Designing a minibinder against a bacterial pyrophosphokinase

The surface this binder covers is formed by two helices and their neighbouring loops. It is largely nonpolar, with small alanines and glycines among leucines and a proline, and polar side chains along its edge. It belongs to 2-amino-4-hydroxy-6-hydroxymethyldihydropteridine pyrophosphokinase, a folate synthesis enzyme, here from Betaproteobacteria. All structures and outcomes below are computer predictions, and real binding could differ.

Target sequence: MPAHLNTAWIGLGANLPSEAGHPADTLRAALQQLGTLPGITLQAASGLYDSAPVDSSGPWYCNQVVRAGTSLDAPALLAALQGIEQAFGRQRPYRNAPRTLDLDVLLFNDEVRTDTQLTLPHPRLHERLFVLMPLAEIDAALPVPGLGTVAALLERLQATAHGQDCRRMAG

Starting binder, 83 residues: HPLSPAERLEALRARFRRITAEIGQRLLDRIAAESEEREGGRDSAERARERYERTIEVLFEVIGLQLIFDRIIDRLKDRLERQ

Here is the predicted structure of the unmutated complex.
């Protein structure tokens, strides 16, 4: 019997060098790992985005959003993403320190979850240009449960997002 | 043009990833089928927990195998650069 296919939107971010190289190389390697796991099929990927760090003292982040088909449920997908993060050597020498790789489940089907381990939609999805801009690149019309479409959320955030700097990288 | 040695190593990495993903998928399919056959409606929380645990085992084994092989490929490519 074929496995049921879910749809997930995954946010990727990196701002420290890794064994894969620069942050963009880190995201490329993470996508390769993600796309070759059982139960996961990459369907769409945004371009790469540069975003300024929240505390302004570290290097800029490279961010991306992908849509994936998956036979995994949301908790199993989260565990797989955490496994990939561990492999890329997530480093947190102090609170809010830059990360080697950060993988988040942004949306999973139309699920709403309030678990402490996994909140869906991702609780900061609507507050971050580095999430909404790449997400809108691939799925602007997507409804976000309880919040409206990605396009509407992005427009609202752009009108009020003082201090966020996010731009699509060339190429 | 024939593939360079570095390109052949990348092709090998890709093939290993595909094979391990295929084997992992067959295991996930078996886990899903066994969970459904065992019983619908008996103790859905227990079924869900068991399916989750078995699924995570498969995923972590695939991740581990692929990462080990990636390191082997990277080491071989480094040797080619030094020649």
């Amino acid at each position: 019997m074929p496995a049921h296919l879910n749809t997930a939107w995954i946010g990727l971010g990196a701002n420290l060098p890794s064994e894969a190289g620069h942050p963009a190389d880190t995201l490329r390697a993470a996508l390769q790992q993600l796309g070759t796991l059982p139960g996961i099929t990459l369907q769409a990927a945004s371009g790469l985005y540069d975003s300024a760090p929240v505390d302004s003292s570290g290097p800029w982040y490279c961010n991306q959003v992908v849509r994936a088909g998956t036979s995994l449920d949301a908790p199993a997908l989260l565990a797989a993403l955490q496994g990939i993060e561990q492999a890329f050597g997530r480093q947190r020498p102090y609170r809010n320190a830059p990360r080697t790789l950060d993988l988040d489940v942004l949306l999973f089907n139309d699920e709403v979850r309030t678990d402490t381990q996994l909140t869906l939609p991702h609780p900061r999805l609507h507050e971050r240009l580095f999430v909404l801009m790449p997400l809108a690149e691939i799925d602007a019309a997507l409804p976000v449960p309880g919040l409206g479409t990605v396009a509407a959320l992005l427009e609202r955030l752009q009108a009020t997002a003082h201090g966020q700097d996010c731009r699509r990288m060339a190429g | 043009h024939p593939l360079s040695p570095a390109e052949r190593l990348e092709a090998l990495r890709a093939r290993f990833r595909r094979i391990t993903a295929e084997i992992g998928q067959r295991l996930l399919d078996r886990i899903a089928a066994e969970s459904e056959e065992r019983e619908g409606g008996r103790d859905s929380a227990e079924r869900a927990r068991e399916r989750y645990e078995r699924t995570i085992e498969v995923l972590f084994e695939v991740i581990g195998l692929q990462l080990i092989f990636d390191r082997i490929i990277d080491r071989l490519k480094d040797r080619l650069e030094r020649q």

The binder meets the target with two helices. On the first, Arg17, Gln25 and Leu28 reach the target's Thr36, Gly39 and Pro38, respectively. The second lays Tyr52, Ile56, Leu59, Val62, Ile63 and Leu67 across the nonpolar patch, while its Gln66 hydrogen bonds to the target's Gln33 and Thr36. Every change below is to the binder and is made on the best design so far.

1. What does Leu59Met + Phe60Leu + Ile63Trp do on the second helix? It brings a large predicted loss. Leu59 originally rests on the target's Pro38 and Leu72, Ile63 sits against its Leu37, Gly83 and Ile84, and Phe60 only grazes the surface. The new design has no reliable placement on the target. Tryptophan may be too bulky for position 63, though the three changes cannot be separated.

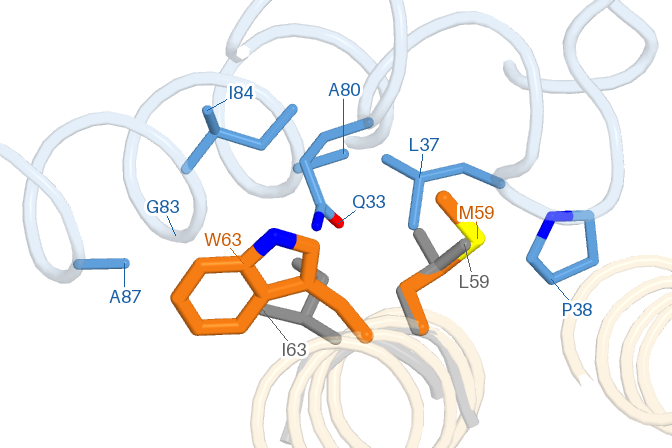
Ile63Trp and Leu59Met near Leu37, Pro38 and Ile84, with old side chains in gray, new ones in orange and target residues in blue. The close-ups each come from a single predicted structure, whose polar contacts are dashed; the description keeps to bonds found in a majority of the models.

2. How does Arg17Asp + Leu28Tyr + Leu67Ile fare? It is predicted to bind much worse, with no dependable pose. The original residues touch the target at Thr36, at Pro38, and at Gln33 and Ala87, respectively. Aspartate shortens position 17 and reverses its charge, while tyrosine enlarges position 28, so there are several suspects.

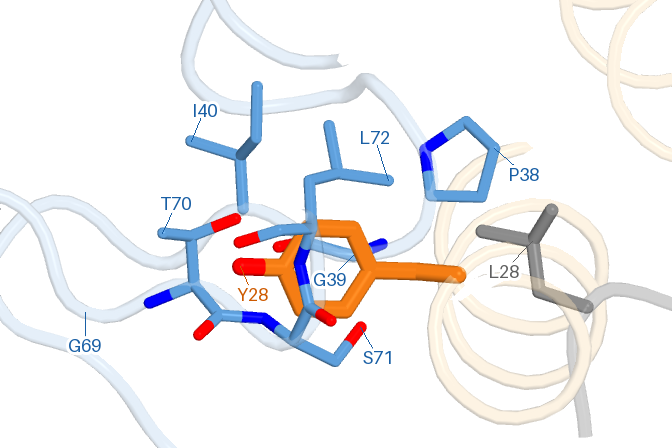
Leu28Tyr, laid onto the earlier pose, near the target's Pro38, Gly39 and Leu72.

3. What about Arg17Asn + Leu67Ile + Asp70Ser? The predicted loss is large, and the binder's position is uncertain. Asp70 only brushes the target's Gln33, so serine has little direct contact to disturb. Asparagine may be too short to replace Arg17 against the target's Thr36, but the change at 67 could matter as much.

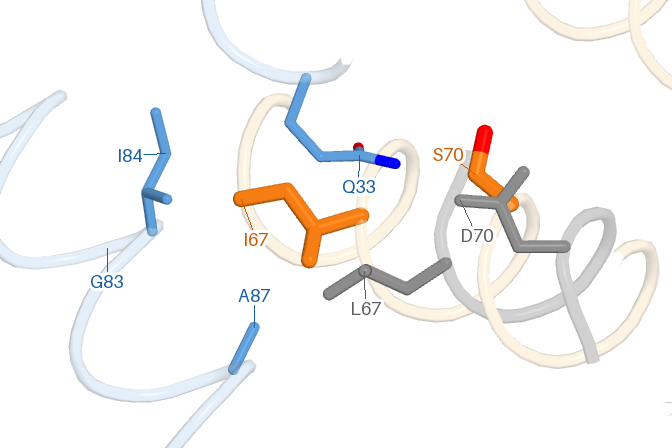
Leu67Ile and Asp70Ser beside the target's Gln33 and Ala87.

4. What happens with Thr55Glu, on the second helix? This design is predicted to bind far worse. Thr55 makes only glancing contact with the target's Leu72, yet with glutamate the binder finds no clear place to sit. A longer, charged side chain may be costly beside a nonpolar surface.

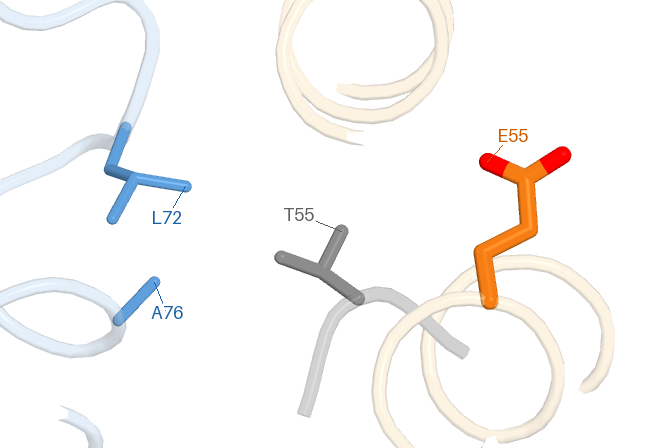
Thr55Glu, overlaid on the earlier pose, with the target's Leu72 and Ala76.

5. How does Leu67Ile do on its own? It gives a large predicted loss. Leu67 lies against the target's Gln33 and Ala87, whereas the isoleucine version has no convincing pose. Isoleucine is just as nonpolar but branches closer to the backbone, and the contacts do not show why that should matter so much here.

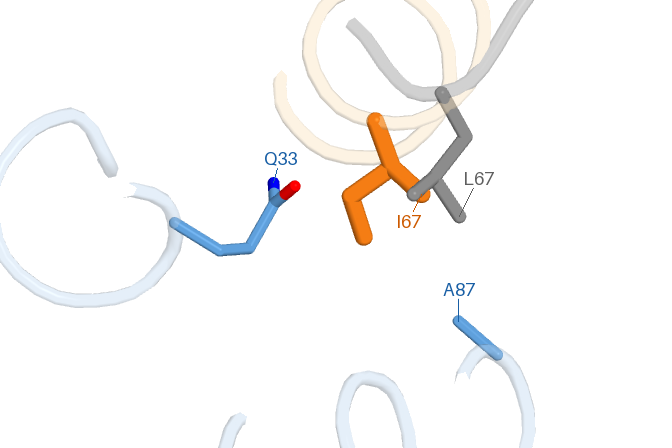
Leu67Ile, placed on the earlier pose, next to the target's Gln33 and Ala87.

6. What comes of Ala21Leu + Ile63Tyr? Predicted binding is much worse, and no pose can be trusted. Ala21, on the first helix, skims the target's Thr36 and Pro38, while Ile63 lies in the middle of the nonpolar patch. Both replacements add bulk, so crowding is plausible, as with tryptophan at 63.

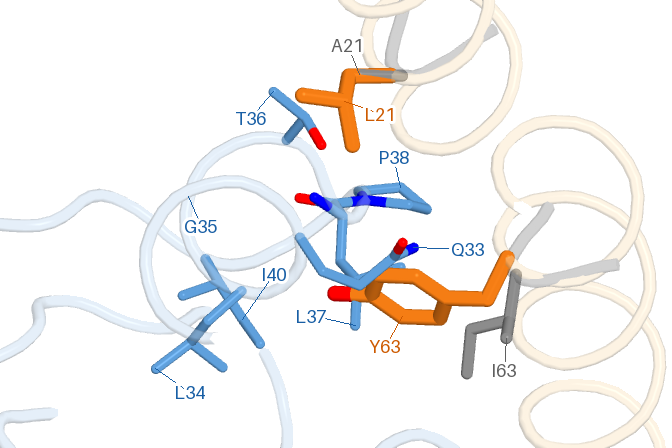
Ile63Tyr and Ala21Leu, set on the earlier pose, near the target's Thr36, Leu37 and Pro38.

7. What does the pair Arg51Lys + Leu67Ile do? It produces a large predicted gain and becomes the best design so far. Ile67 keeps the contact with the target's Ala87 and gives up the one with Gln33. Neither arginine nor lysine at 51, on the second helix, touches the target consistently. Since Leu67Ile alone does badly, Lys51 makes the difference in this setting, though the contacts do not explain how. Both changes carry forward.

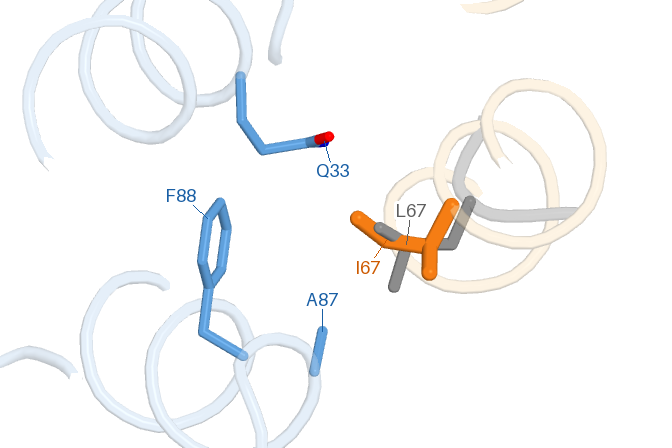
Leu67Ile with the target's Gln33, Ala87 and Phe88.

8. How does Leu59Asn + Ile63Leu compare? It is predicted to bind far worse and has no well-defined pose. Asparagine puts a polar amide where Leu59 covers the target's Pro38 and Leu72, probably a poor match. Leucine at 63 also alters the shape presented to the target's Leu37, Gly83 and Ile84, so either could be responsible.

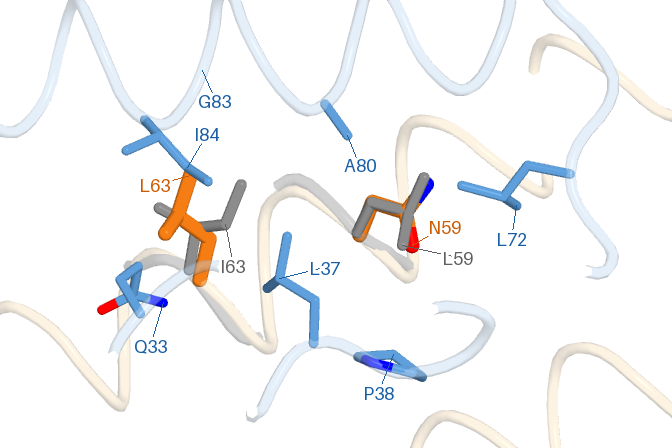
Ile63Leu and Leu59Asn, laid onto the earlier pose, among the target's Leu37, Pro38, Leu72 and Ile84.

9. What follows from Arg17Lys + Ile56Leu + Ile67Leu? A large predicted loss. In the best design so far, Arg17 hydrogen bonds to the target's Gln33, Thr36 and the backbone of Gln32. Lysine still leans on Thr36 but makes none of these bonds, perhaps because it lacks arginine's broad set of donors. Leu56 keeps the contact with the target's Ala79, while Leu67 trades the target's Ala87 for Gln33, which may also contribute.

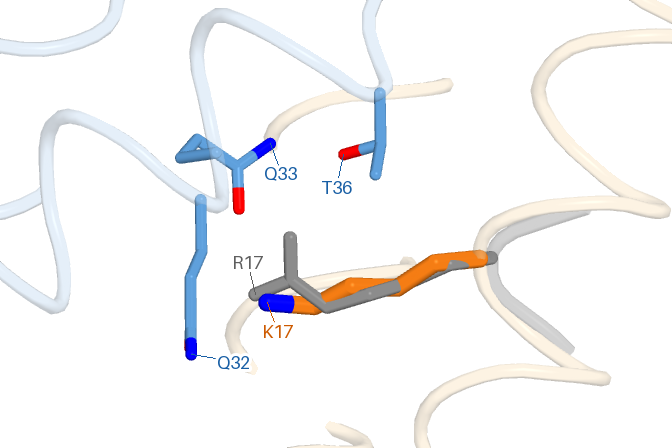
Arg17Lys facing the target's Gln32, Gln33 and Thr36.

10. How does the first helix respond to Gln25Glu + Leu28Val? The design is predicted to bind much worse, and its placement is unreliable. Gln25 hydrogen bonds to the backbone of the target's Gly39, and glutamate lacks the amide donor that probably makes this possible. Valine may also fall short of the target's Pro38, which Leu28 reaches.

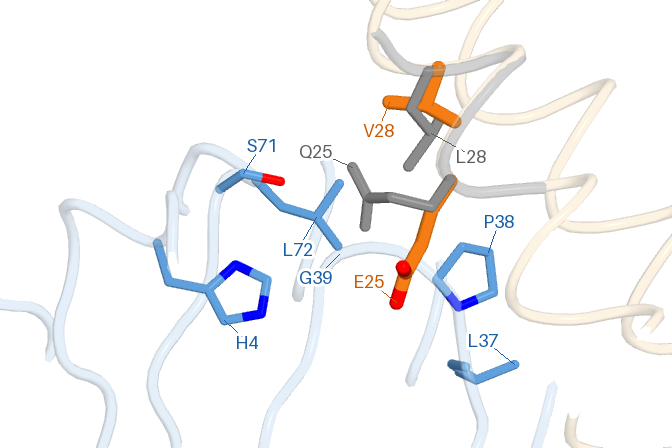
Gln25Glu and Leu28Val, overlaid on the earlier pose, by the target's Pro38 and Gly39.

11. What is the effect of Arg71His? It is a predicted loss, though a less severe one. Arg71, on the second helix, lightly touches the target's Glu19 and Ala87, while histidine makes no lasting contact. Arginine's reach and positive charge probably suit the acidic Glu19 better than a short, mostly neutral ring.

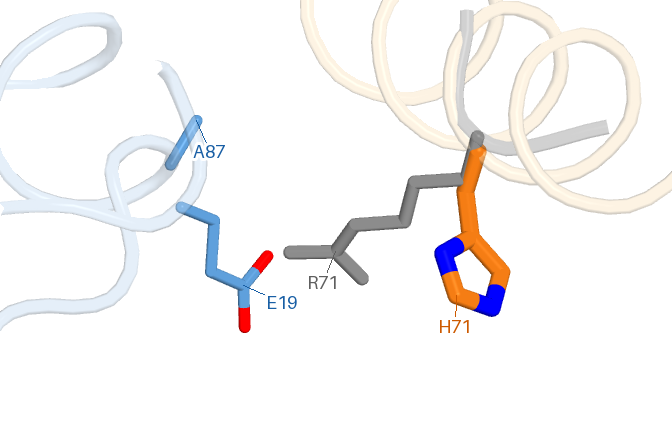
Arg71His with the target's Glu19 and Ala87.

12. Where does Ala21Val + Leu28Met + Thr55Val lead? To a large predicted loss, with no settled pose. Ala21 and Leu28 lie by the target's Pro38, and Thr55 grazes its Leu72 and Ala76. All three replacements are nonpolar, which suggests that matching this surface takes shape as well as hydrophobicity.

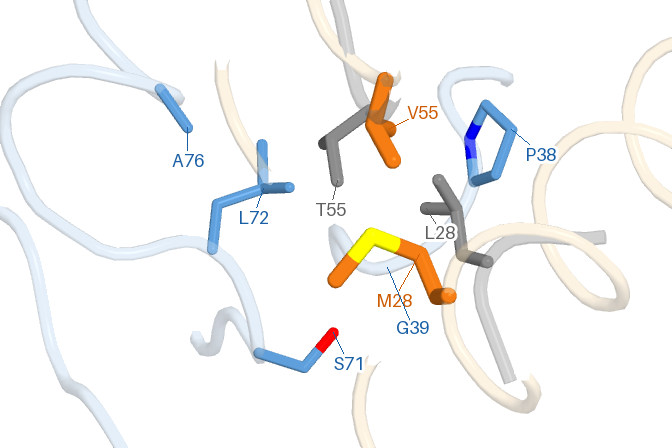
Leu28Met and Thr55Val near the target's Pro38, Leu72 and Ala76.

13. What about replacing two arginines, Arg17Val + Arg71Leu? The binder is predicted to bind far worse. Val17 touches the target's Thr36, but its side chain cannot form arginine's hydrogen bonds. Leu71 leaves the target's Glu19 and Ala87 and just brushes Gln91. Elsewhere, the binder's Gln66 loses its bond to the Thr36 backbone, and its Ile56 picks up the target's Ala76. The added packing apparently does not repay the lost polar contacts.

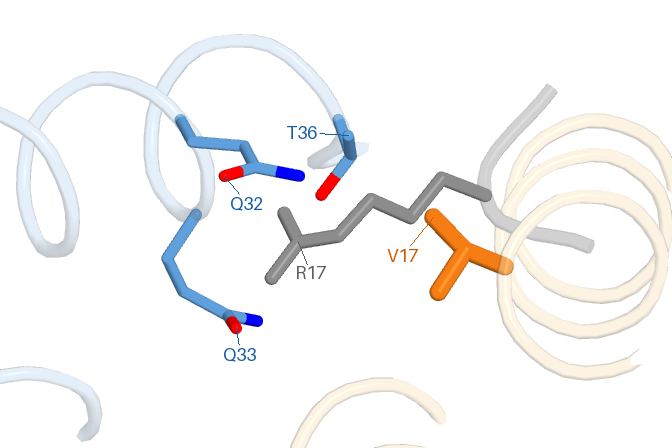
Arg17Val beside the target's Gln32, Gln33 and Thr36.

14. How do two aromatic rings, Arg17Tyr + Ile56Tyr, perform? Predicted binding drops sharply, and the pose becomes uncertain. Tyrosine is unlikely to reproduce the hydrogen bonds of Arg17. At 56, where isoleucine already meets the target's Ala79, a ring may have too little room.

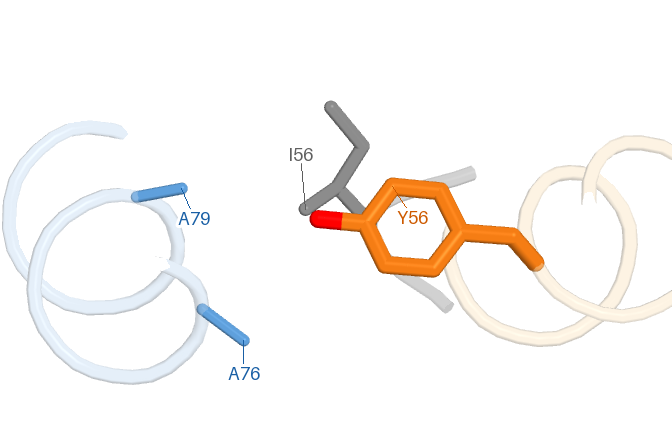
Ile56Tyr, placed on the earlier pose, over the target's Ala76 and Ala79.

15. What does Ala21Ser + Ile56Phe + Arg71Phe bring? A large predicted loss, with no credible placement. Serine adds a hydroxyl near the target's Thr36 and Pro38, Phe56 adds bulk over its Ala79, and Phe71 removes the positive charge near its Glu19. Any of these could contribute.

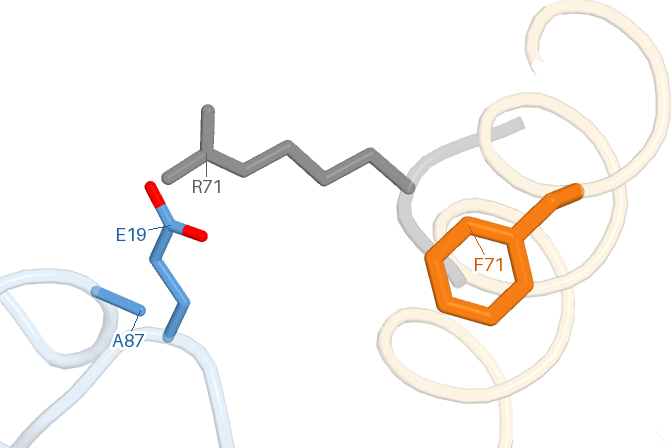
Arg71Phe, set on the earlier pose, near the target's Glu19 and Ala87.

16. What happens with Leu27Arg, on the first helix? It is predicted to bind better and becomes the best design so far. Neither residue has a persistent target contact, although the binder's Val62 now also reaches the target's Leu37. The effect is probably indirect: arginine suits a helix and tolerates water well, and may influence how the binder's helices settle.

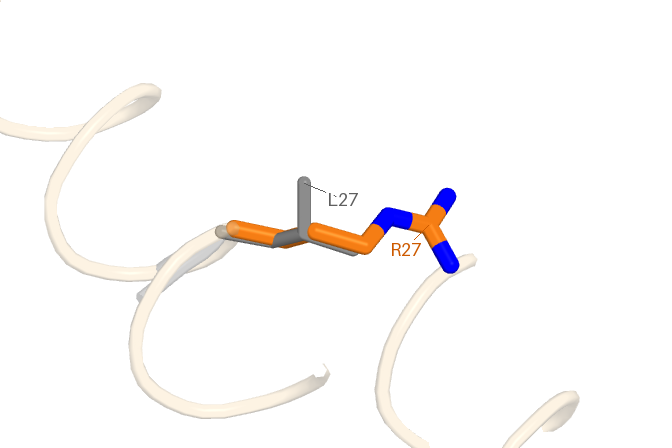
Leu27Arg, with no target residue close enough to be drawn.

17. How does Gln25Met + Leu59Trp + Arg71Asn turn out? The result is a large predicted loss, without a dependable pose. Methionine cannot keep the hydrogen bond from Gln25 to the target's Gly39, and tryptophan may crowd the target's Pro38 and Leu72. In the best design so far, Arg71 forms a salt bridge with the target's Glu19 and a hydrogen bond to its Ala87 backbone, despite the like charge of its Arg90 nearby. Asparagine cannot supply that salt bridge.

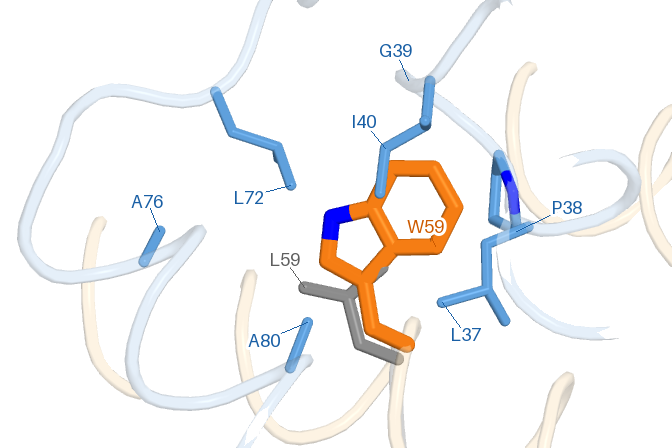
Leu59Trp, laid onto the earlier pose, among the target's Leu37, Pro38 and Leu72.

18. What does Ile23Glu + Ile56Val + Phe60Leu do? It gives a predicted gain, and all three changes are kept. Position 23, on the first helix, has no regular target contact before or after. Val56 retains the contact with the target's Ala79, while Leu60 only skims the Ala79 and Gly83 that Phe60 was pressing against. The binder's Leu59 gains the target's Ala80. Smaller side chains may let the helix seat better, but no single change can be credited.

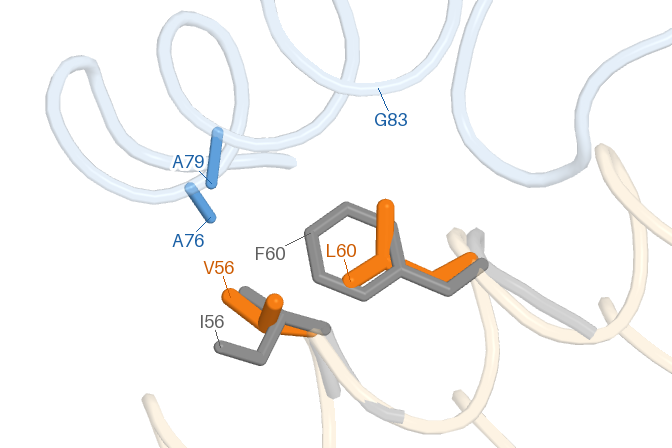
Phe60Leu and Ile56Val facing the target's Ala76, Ala79 and Gly83.

Design 18 is the best overall. It carries Ile23Glu + Leu27Arg + Arg51Lys + Ile56Val + Phe60Leu + Leu67Ile, has a confidently modelled interface, and is predicted to bind far better than the start.

Final sequence: HPLSPAERLEALRARFRRITAEEGQRRLDRIAAESEEREGGRDSAERAREKYERTVEVLLEVIGLQIIFDRIIDRLKDRLERQ

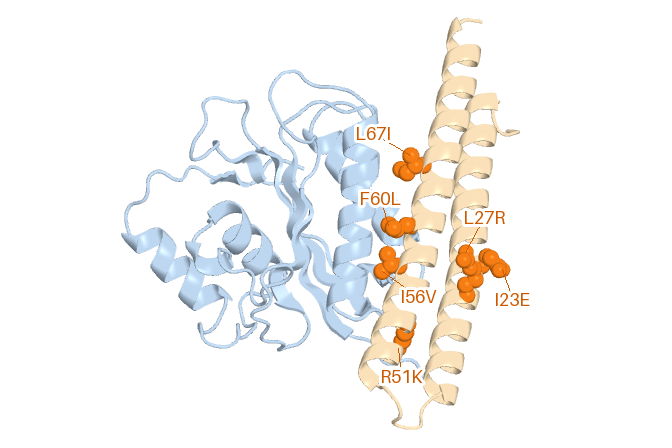
The final complex, with the target in pale blue, the binder in pale orange and side chains that differ from the start as orange spheres.

For this target, the predictions favor a second helix with mostly medium-sized nonpolar side chains. The binder's Leu59 covers the target's Pro38, Leu72 and Ala80, and its Ile63 covers Leu37, Ala80, Gly83 and Ile84. On either side, its Val56 meets the target's Ala79 and its Ile67 meets Gln33, Ala87 and Phe88, although isoleucine there is favored only in designs that also have Lys51. The binder's Tyr52 rests on the target's Pro75 and Ala76, and its Leu28 and Val62 on Pro38.

Around that core, the predictions favor long hydrogen bond donors: the binder's Arg17 for the target's Gln32 backbone, its Gln25 for the Gly39 backbone, and its Gln66 for Gln33 and Thr36. Arginine is also preferred at binder position 71, and at 27, away from the interface.

They disfavor glutamate at binder position 55 and histidine at 71. Designs with aromatic rings at 56, 59 or 63, or with replacements at 17, 21, 25 or 28, also fare poorly, but these always come with other changes, so they are cautions rather than firm rules.